Side-chain substitutions in a nanobody against uracil-DNA glycosylase

The target is a uracil-DNA glycosylase from Streptosporangiaceae, or possibly one domain of it. Its site combines a partly charged N-terminal stretch, helices bearing acidic and hydrophobic side chains, and strands that present leucine, arginine and tryptophan.

Target sequence: MLRDPNICDACARLRLRRNREAATSLDLWIPHCEAFPDRVPDEIFLGGFDHRAAYPGDGGIRFAPREGAEDALRLYEERIGAV

Starting binder, a 122-residue nanobody (VHH): QVQLVESGGGLVQPGGSLRLSCAASGRSFLLHTSLLLAWFRQAPGQGLEAVATILYFQPDTYYADSVKGRFTISRDNSKNTLYLQMNSLRAEDTAVYYCAAFRPFYRYDSYWGQGTLVTVSS

Predicted structure:
Amino acid sequence: MLRDPNICDACARLRLRRNREAATSLDLWIPHCEAFPDRVPDEIFLGGFDHRAAYPGDGGIRFAPREGAEDALRLYEERIGAV
Amino acid sequence: QVQLVESGGGLVQPGGSLRLSCAASGRSFLLHTSLLLAWFRQAPGQGLEAVATILYFQPDTYYADSVKGRFTISRDNSKNTLYLQMNSLRAEDTAVYYCAAFRPFYRYDSYWGQGTLVTVSS
């Protein structure tokens, strides 16, 4: 099963911070949140792990929908359901 | 779809100021917590340069060293509008300026305006 969509874009906890050590434009902004204060694991942010389920080291802190993210979450669900 | 339309370009003398605006129309920017708003520019015969970035859901900004201290990026989310205040303009700031909306790591999820020309000349 293919898990391409990133649920973090519908999440109230997601933040970005400037990466002062960036080597490329792809690394300029680092995703982080309360569950992962330093960096959201690549398996979650890039690899399609759905953080409504438990992930090692998250301290019991999971996805929480952002206010106004209803369309984003609907689109995410449609993409993962299409496969 | 989102459409981005820049305005505010023109001819200005060195040391002058301009304020660029970028109006968004169509679908809401609310789809992505990771949304980035930016100004890029392209001078004649040059590559595309990132000028400034602001996060849609956070106050964080980035400026290229060439414009730091002279340019200010800002936004009004209630109006879906991005701004670039350009002060102390120099001849080397002459370029077509583009506004853009995109996500980290996903260049395919980008929206671009058509550009507005800024000419800094005596």

Numbering runs sequentially along each chain and follows no antibody scheme. All structures and binding outcomes here are computational estimates, and none has been measured.

In the starting model, the binder's CDR1 hydrogen-bonds to target Asp9 and Arg66. CDR2 lies over target Leu16, Arg18 and Trp29, while CDR3 reaches target Asp9, Phe45 and Leu46. Each mutant is made from, and compared with, the reference: the best design so far, initially the starting binder.

F57Y, in CDR2, leaves predicted affinity about the same. Binder Phe57 rests against target Arg66, and tyrosine keeps that contact while adding a hydrogen bond to it. An exposed hydrogen bond competes with water, which may be why it brings so little. Phe57 stays.

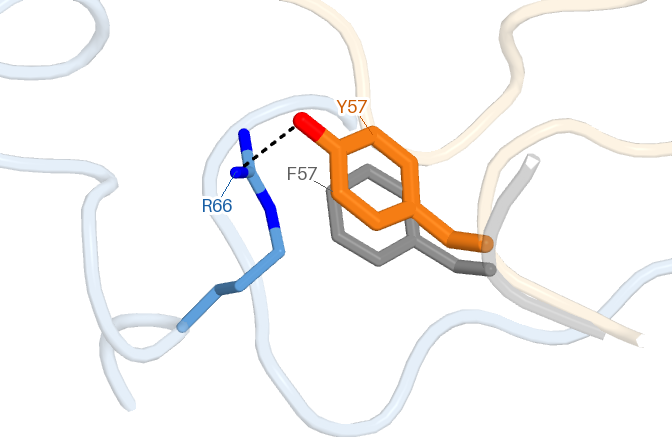
F57Y beside target Arg66; in the close-ups, the old side chain is gray, the new one orange and target residues blue. In every panel, a dashed line is a polar contact in that particular model; only those that persist from model to model count as bonds in the text.

With H32Y, in CDR1, predicted affinity rises sharply. Binder His32 contacts only target Asp9. Tyrosine also lies against target Leu2 and Pro5 and hydrogen-bonds to the backbone of Arg3, while binder Arg27 gains a salt bridge to target Asp4. The longer aromatic side chain appears to suit the N-terminal loop, offering a ring to its nonpolar groups and a hydroxyl to its backbone. This mutant becomes the reference.

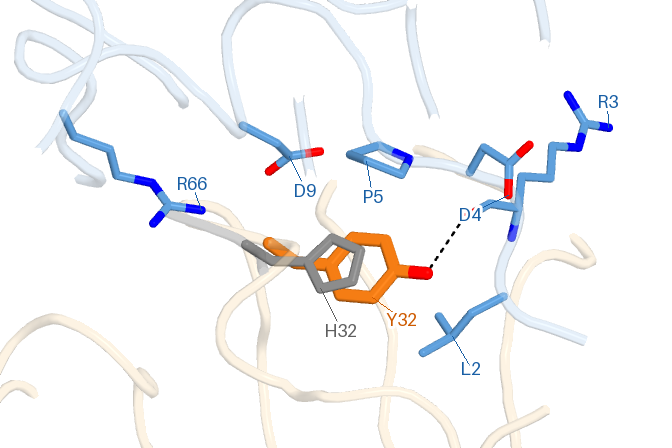
H32Y with target Leu2, Arg3, Asp4, Pro5, Asp9 and Arg66.

L30I, in CDR1, makes little difference to computed binding. Either residue hydrogen-bonds to target Arg66 through its backbone, a contact that need not depend on how the side chain branches. Leu30 is kept.

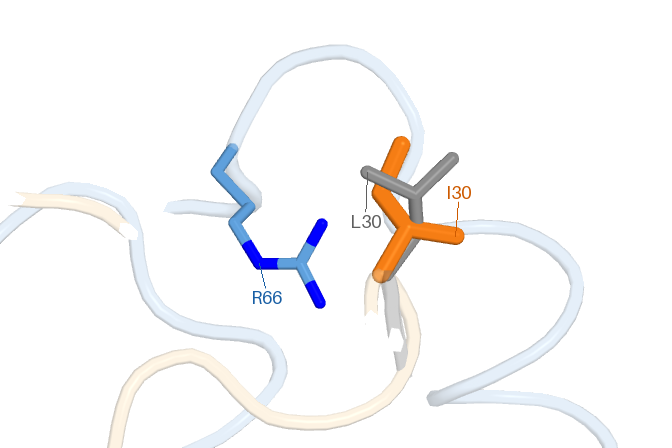
L30I beside target Arg66.

T53I in CDR2 and R107E in CDR3 together give a better predicted binder. Binder position 53 meets target Trp29 before and after, and isoleucine plausibly offers the indole a better nonpolar partner. Binder Arg107 leans on target Leu26, which Glu107 only grazes. Neither substitution is tested alone, so the credit cannot be divided, and both enter the reference.

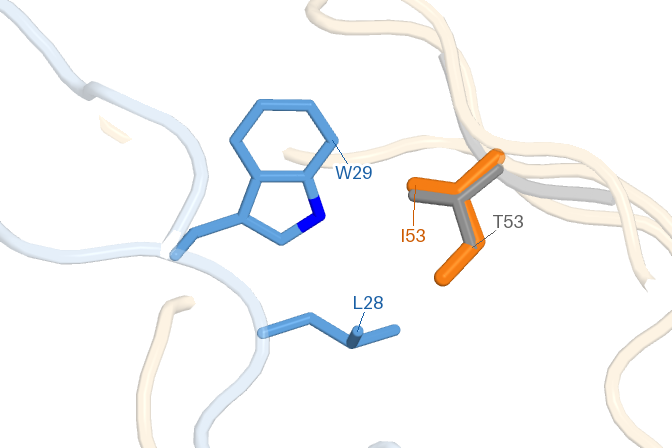
T53I with target Leu28 and Trp29.

The calculation is indifferent to D109E, in CDR3. Binder Asp109 contacts target Arg3 and hydrogen-bonds to its backbone, whereas the longer glutamate forms a salt bridge with target Arg79. One polar interaction seems to be traded for another of similar worth, and Asp109 remains.

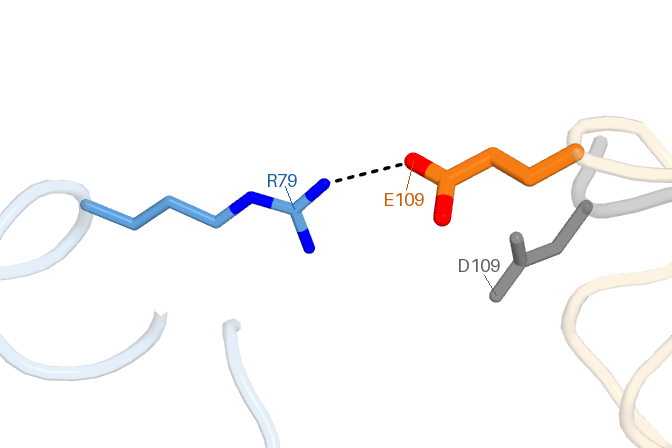
D109E near target Arg79, with the old binder laid onto the new pose.

Y62K, in CDR2, is predicted to weaken binding greatly. Binder Tyr62 lies against target Arg18 and Leu28. Lysine reaches both, but replaces a flat ring with a flexible chain and brings a positive charge close to the arginine. The binder shifts, and its Thr33 loses hydrogen bonds to target Asp9. Ring loss and repulsion probably both contribute, and the mutant is dropped.

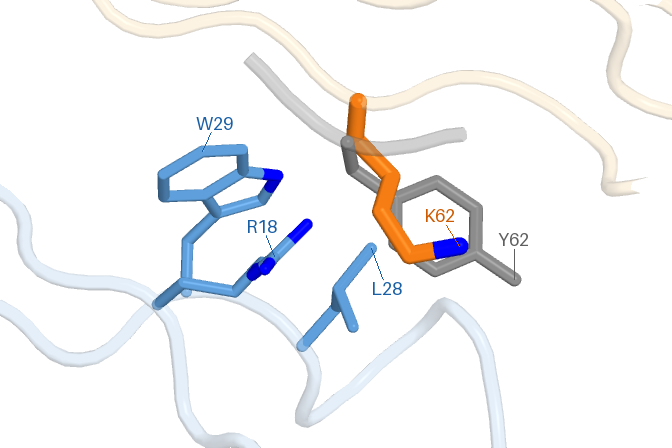
Y62K with target Arg18, Leu28 and Trp29.

Computed binding goes down with L35F, in CDR1. Binder Leu35 touches target Leu2, but phenylalanine finds no lasting contact with the target. A larger hydrophobic group helps only if it fits, and this rigid ring apparently does not. Leu35 is retained.

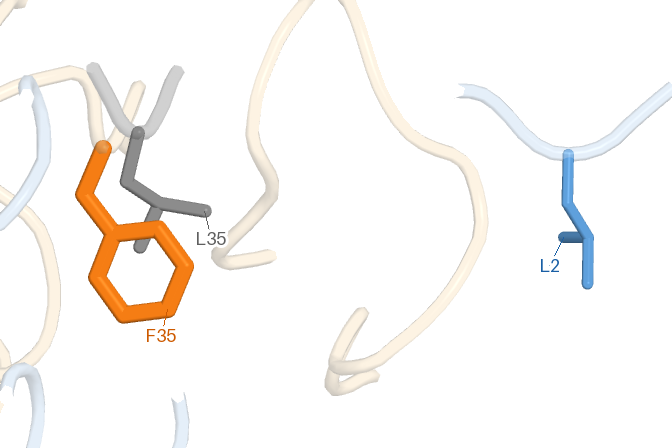
L35F beside target Leu2.

S110Y, in CDR3, has no clear effect on predicted affinity. Binder Ser110 shares a backbone-to-backbone hydrogen bond with target Met1, while tyrosine has no consistent target partner. A bond to the end of a chain, often a mobile region, may be cheap to lose. The reference is unchanged.

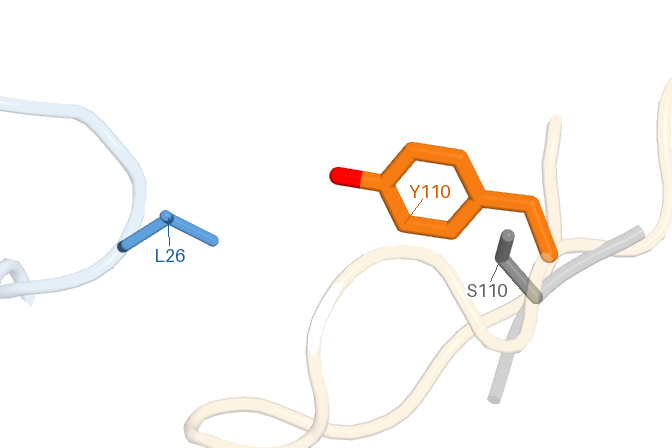
S110Y and target Leu26, with the old binder laid onto the new pose.

The pair L55D in CDR2 and Y108F in CDR3 is strongly disfavored by the calculation. Binder Leu55 sits against target Leu16 and Trp29, which aspartate hardly reaches. Binder position 108 only brushes the target's N-terminal residues with either ring. Placing a carboxylate at a hydrophobic patch is the likelier cause, although the pair cannot establish this. Neither substitution is kept.

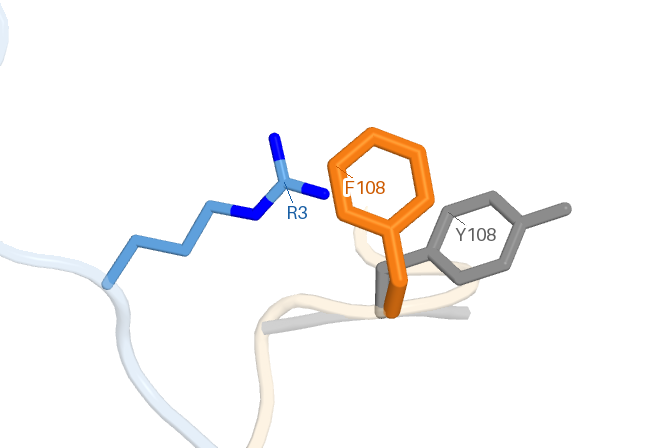
Y108F beside target Arg3.

R103Y, in CDR3, is a poorer predicted binder. Binder Arg103 forms a salt bridge with target Asp9; tyrosine makes no stable target contact, and the binder settles into a different pose. The positive charge probably helps hold CDR3 at this acidic spot, and Arg103 stays.

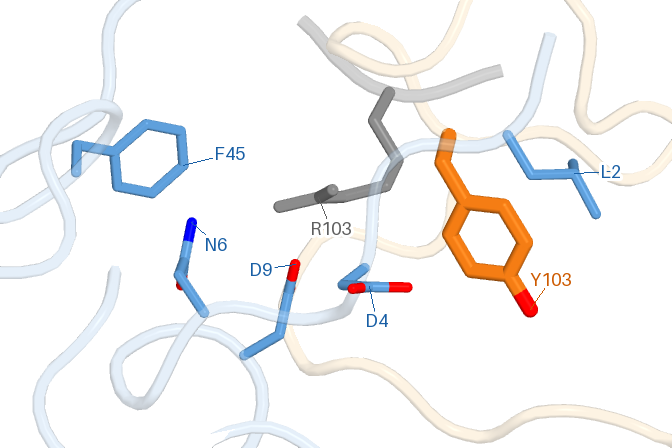
R103Y with target Leu2, Asp4, Asn6, Asp9 and Phe45.

Predicted affinity falls with Y32I, in CDR1. Isoleucine gives up the tyrosine's contacts with target Leu2, Pro5 and Asp9 and its hydrogen bond to Arg3, leaving only a glancing touch on target Ala72. Hydrophobicity alone seems unable to replace the ring's reach and polar tip. The reference keeps Tyr32.

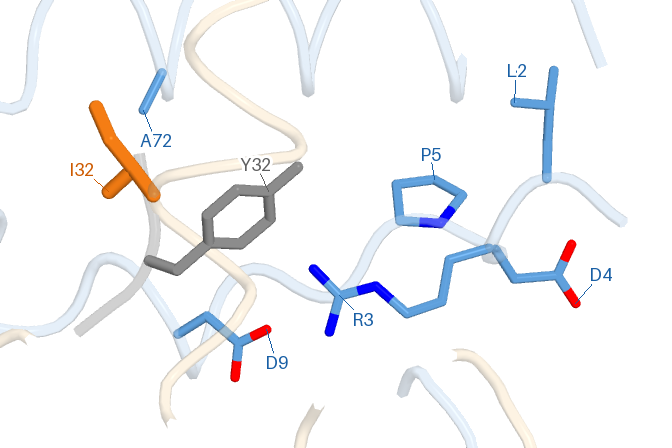
Y32I with target Leu2, Arg3, Asp4, Pro5, Asp9 and Ala72.

Combining S34V in CDR1 with L55P in CDR2 sends computed binding steeply down. Binder Ser34 hydrogen-bonds to target Asp9 through both side chain and backbone. Valine, which has no hydroxyl, loses these bonds and lies against target Leu14, Arg15, Leu16 and Phe45. Proline preserves the leucine's contacts with target Leu16 and Trp29. This mutant alone cannot separate the two effects, and it is set aside.

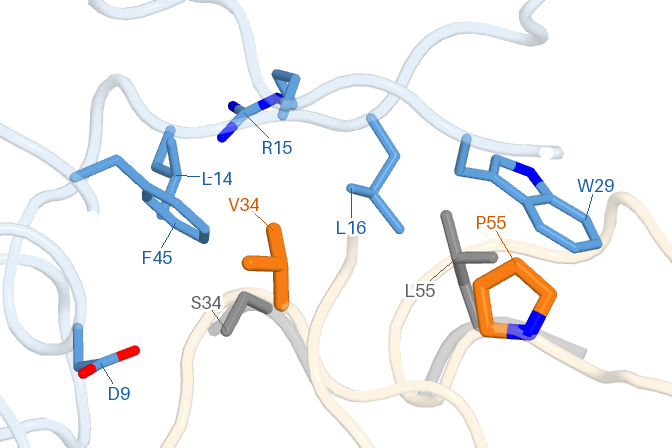
S34V and L55P with target Asp9, Leu14, Arg15, Leu16, Trp29 and Phe45.

T33I, in CDR1, is predicted to weaken binding. Binder Thr33 uses its backbone and hydroxyl to hydrogen-bond with target Asp9, and also bonds to target Arg66. Isoleucine makes only a backbone hydrogen bond to target Arg3. The pose moves, and neighboring binder Ser34 loses its own bonds to Asp9, suggesting that the threonine organizes a shared network. Thr33 is retained.

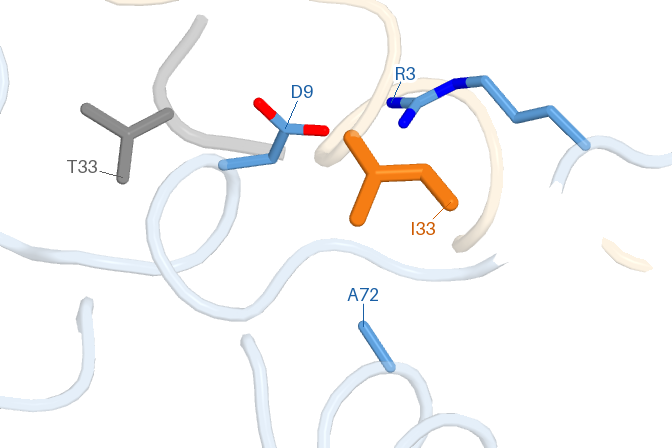
T33I with target Arg3, Asp9 and Ala72, the old binder laid onto the new pose.

Y32A in CDR1 with F105R in CDR3 makes a much poorer predicted binder. Alanine keeps just a faint contact with target Asp9 out of all the tyrosine's interactions. Binder Arg105 keeps the backbone bond to target Leu26 and the contact with Leu46, but leaves Pro31 and Phe45. It gains a salt bridge to target Asp42 while approaching the like-charged Arg39. The pose shifts, and binder Thr33 loses hydrogen bonds to Asp9. Losing either ring could be responsible, and neither substitution is carried forward.

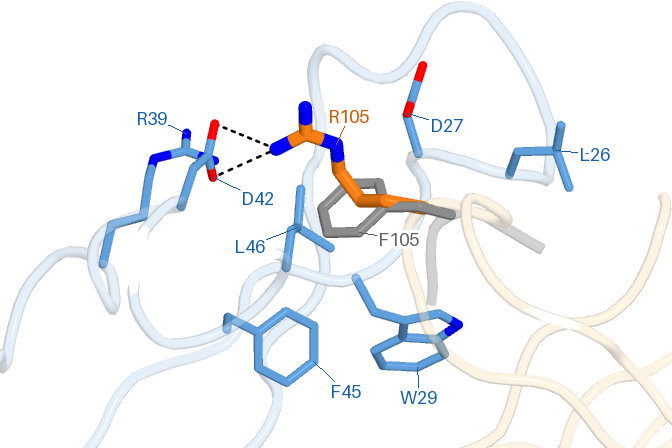
F105R with target Leu26, Arg39, Asp42, Phe45 and Leu46.

With L55P alone, predicted affinity rises. Proline contacts target Leu16 and Trp29 as leucine does, so its own partners do not explain the gain. Nearby, binder Gln58 gains contact with Leu16 and binder Asp60 hydrogen-bonds to Trp29, suggesting that proline's restricted backbone settles CDR2 in a useful shape. This mutant becomes the reference. It also points to S34V as the damaging member of the earlier pair, at least alongside Pro55.

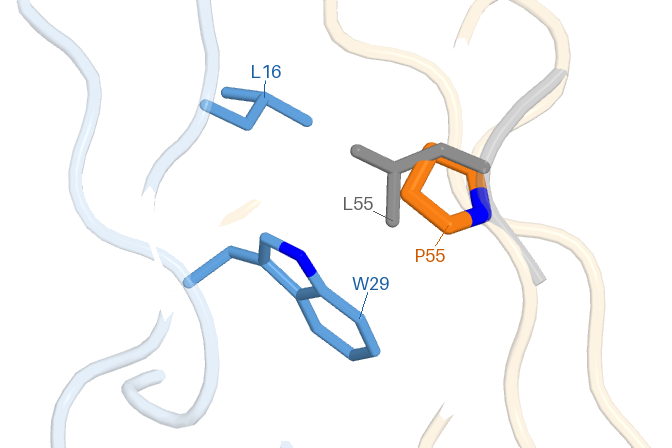
L55P with target Leu16 and Trp29.

P55G is heavily disfavored by the calculation. Glycine loses the proline's contacts with target Leu16 and Trp29, and hydrogen bonds from binder Gln58, Asp60 and Thr61 to the target disappear as well. Removing nonpolar surface and freeing the backbone probably loosen this stretch of CDR2. Pro55 stays.

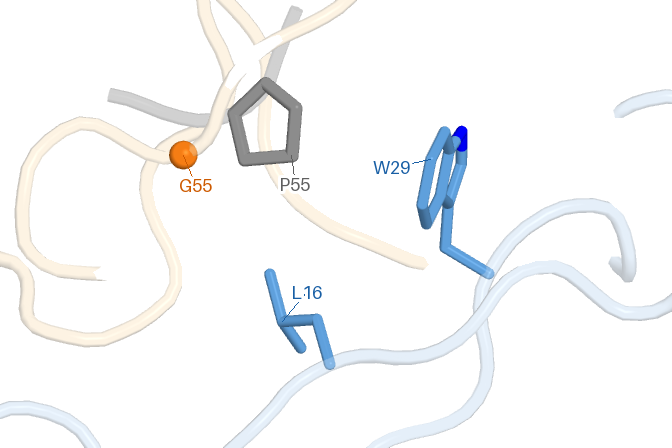
P55G with target Leu16 and Trp29.

Computed binding holds roughly level with Y111F, in CDR3. Binder Tyr111 rests on target Met1, which phenylalanine only skims. Contact with the tip of the target chain again seems to matter little, and Tyr111 remains.

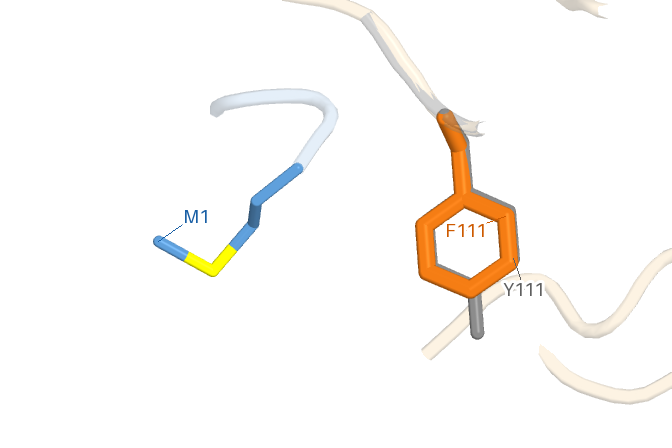
Y111F beside target Met1.

For Y62D, in CDR2, predicted affinity falls sharply. In the current reference, binder Tyr62 contacts target Arg18, Leu28 and Trp29. Aspartate still touches Arg18 and Trp29 and forms a salt bridge with the arginine, but loses Leu28, while binder Asp60 loses its hydrogen bond to Trp29. Since both lysine and aspartate fare badly here, the broad aromatic surface probably matters more than charge pairing. Tyr62 is kept.

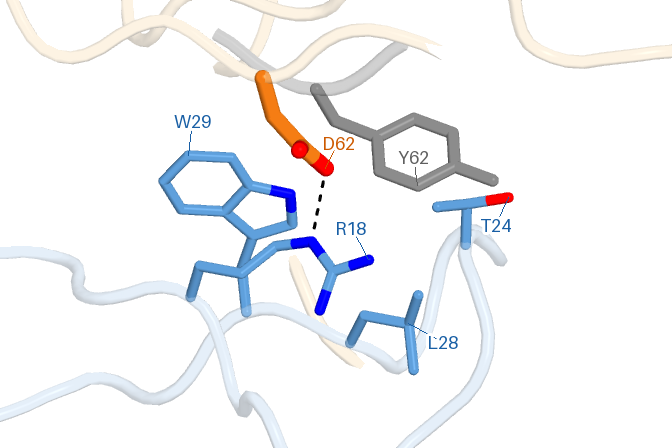
Y62D with target Arg18, Thr24, Leu28 and Trp29.

S110A, in CDR3, is about neutral in the calculation. Alanine preserves the serine's backbone-to-backbone hydrogen bond with target Met1, so the hydroxyl appears dispensable. The reference stands.

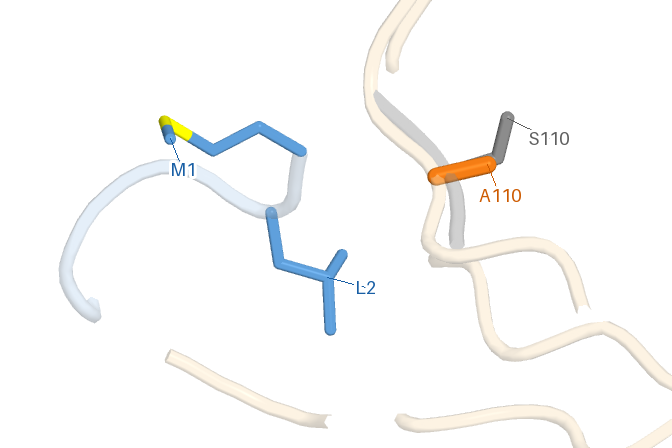
S110A with target Met1 and Leu2.

The best design of the series carries H32Y, T53I, L55P and R107E. It is a far better predicted binder than the starting nanobody, and its interface is modelled with confidence.

Final sequence: QVQLVESGGGLVQPGGSLRLSCAASGRSFLLYTSLLLAWFRQAPGQGLEAVAIIPYFQPDTYYADSVKGRFTISRDNSKNTLYLQMNSLRAEDTAVYYCAAFRPFYEYDSYWGQGTLVTVSS

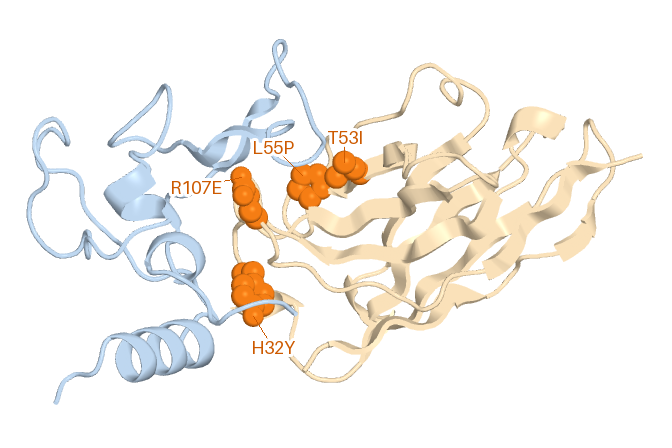
The whole final complex, with the target in pale blue, the binder in pale orange and side chains that differ from the start as orange spheres.

The predictions favor a binder that meets the polar part of this site with well-placed hydrogen bonds. Target Asp9 is best served by small hydroxyl-bearing residues at binder positions 33 and 34 and a positive arginine at 103. Beside them, tyrosine at binder position 32 reaches along the target's N-terminal loop better than histidine or isoleucine, and leucine at 35 suits target Leu2 better than phenylalanine.

Over target Leu16, Leu28 and Trp29, the predictions favor nonpolar and aromatic surfaces: a compact, rigid proline at binder position 55 and a tyrosine at 62. Binder Ile53 is supported only together with Glu107, and the case for keeping Phe105 near target Pro31 and Leu46 also rests on a paired substitution. Binder positions 30, 57, 109, 110 and 111 tolerate the substitutions tried, without gain. For predicted affinity, the changes to avoid are charged residues in place of Tyr62, glycine and probably aspartate at 55, and nonpolar replacements for the hydroxyls that hold target Asp9.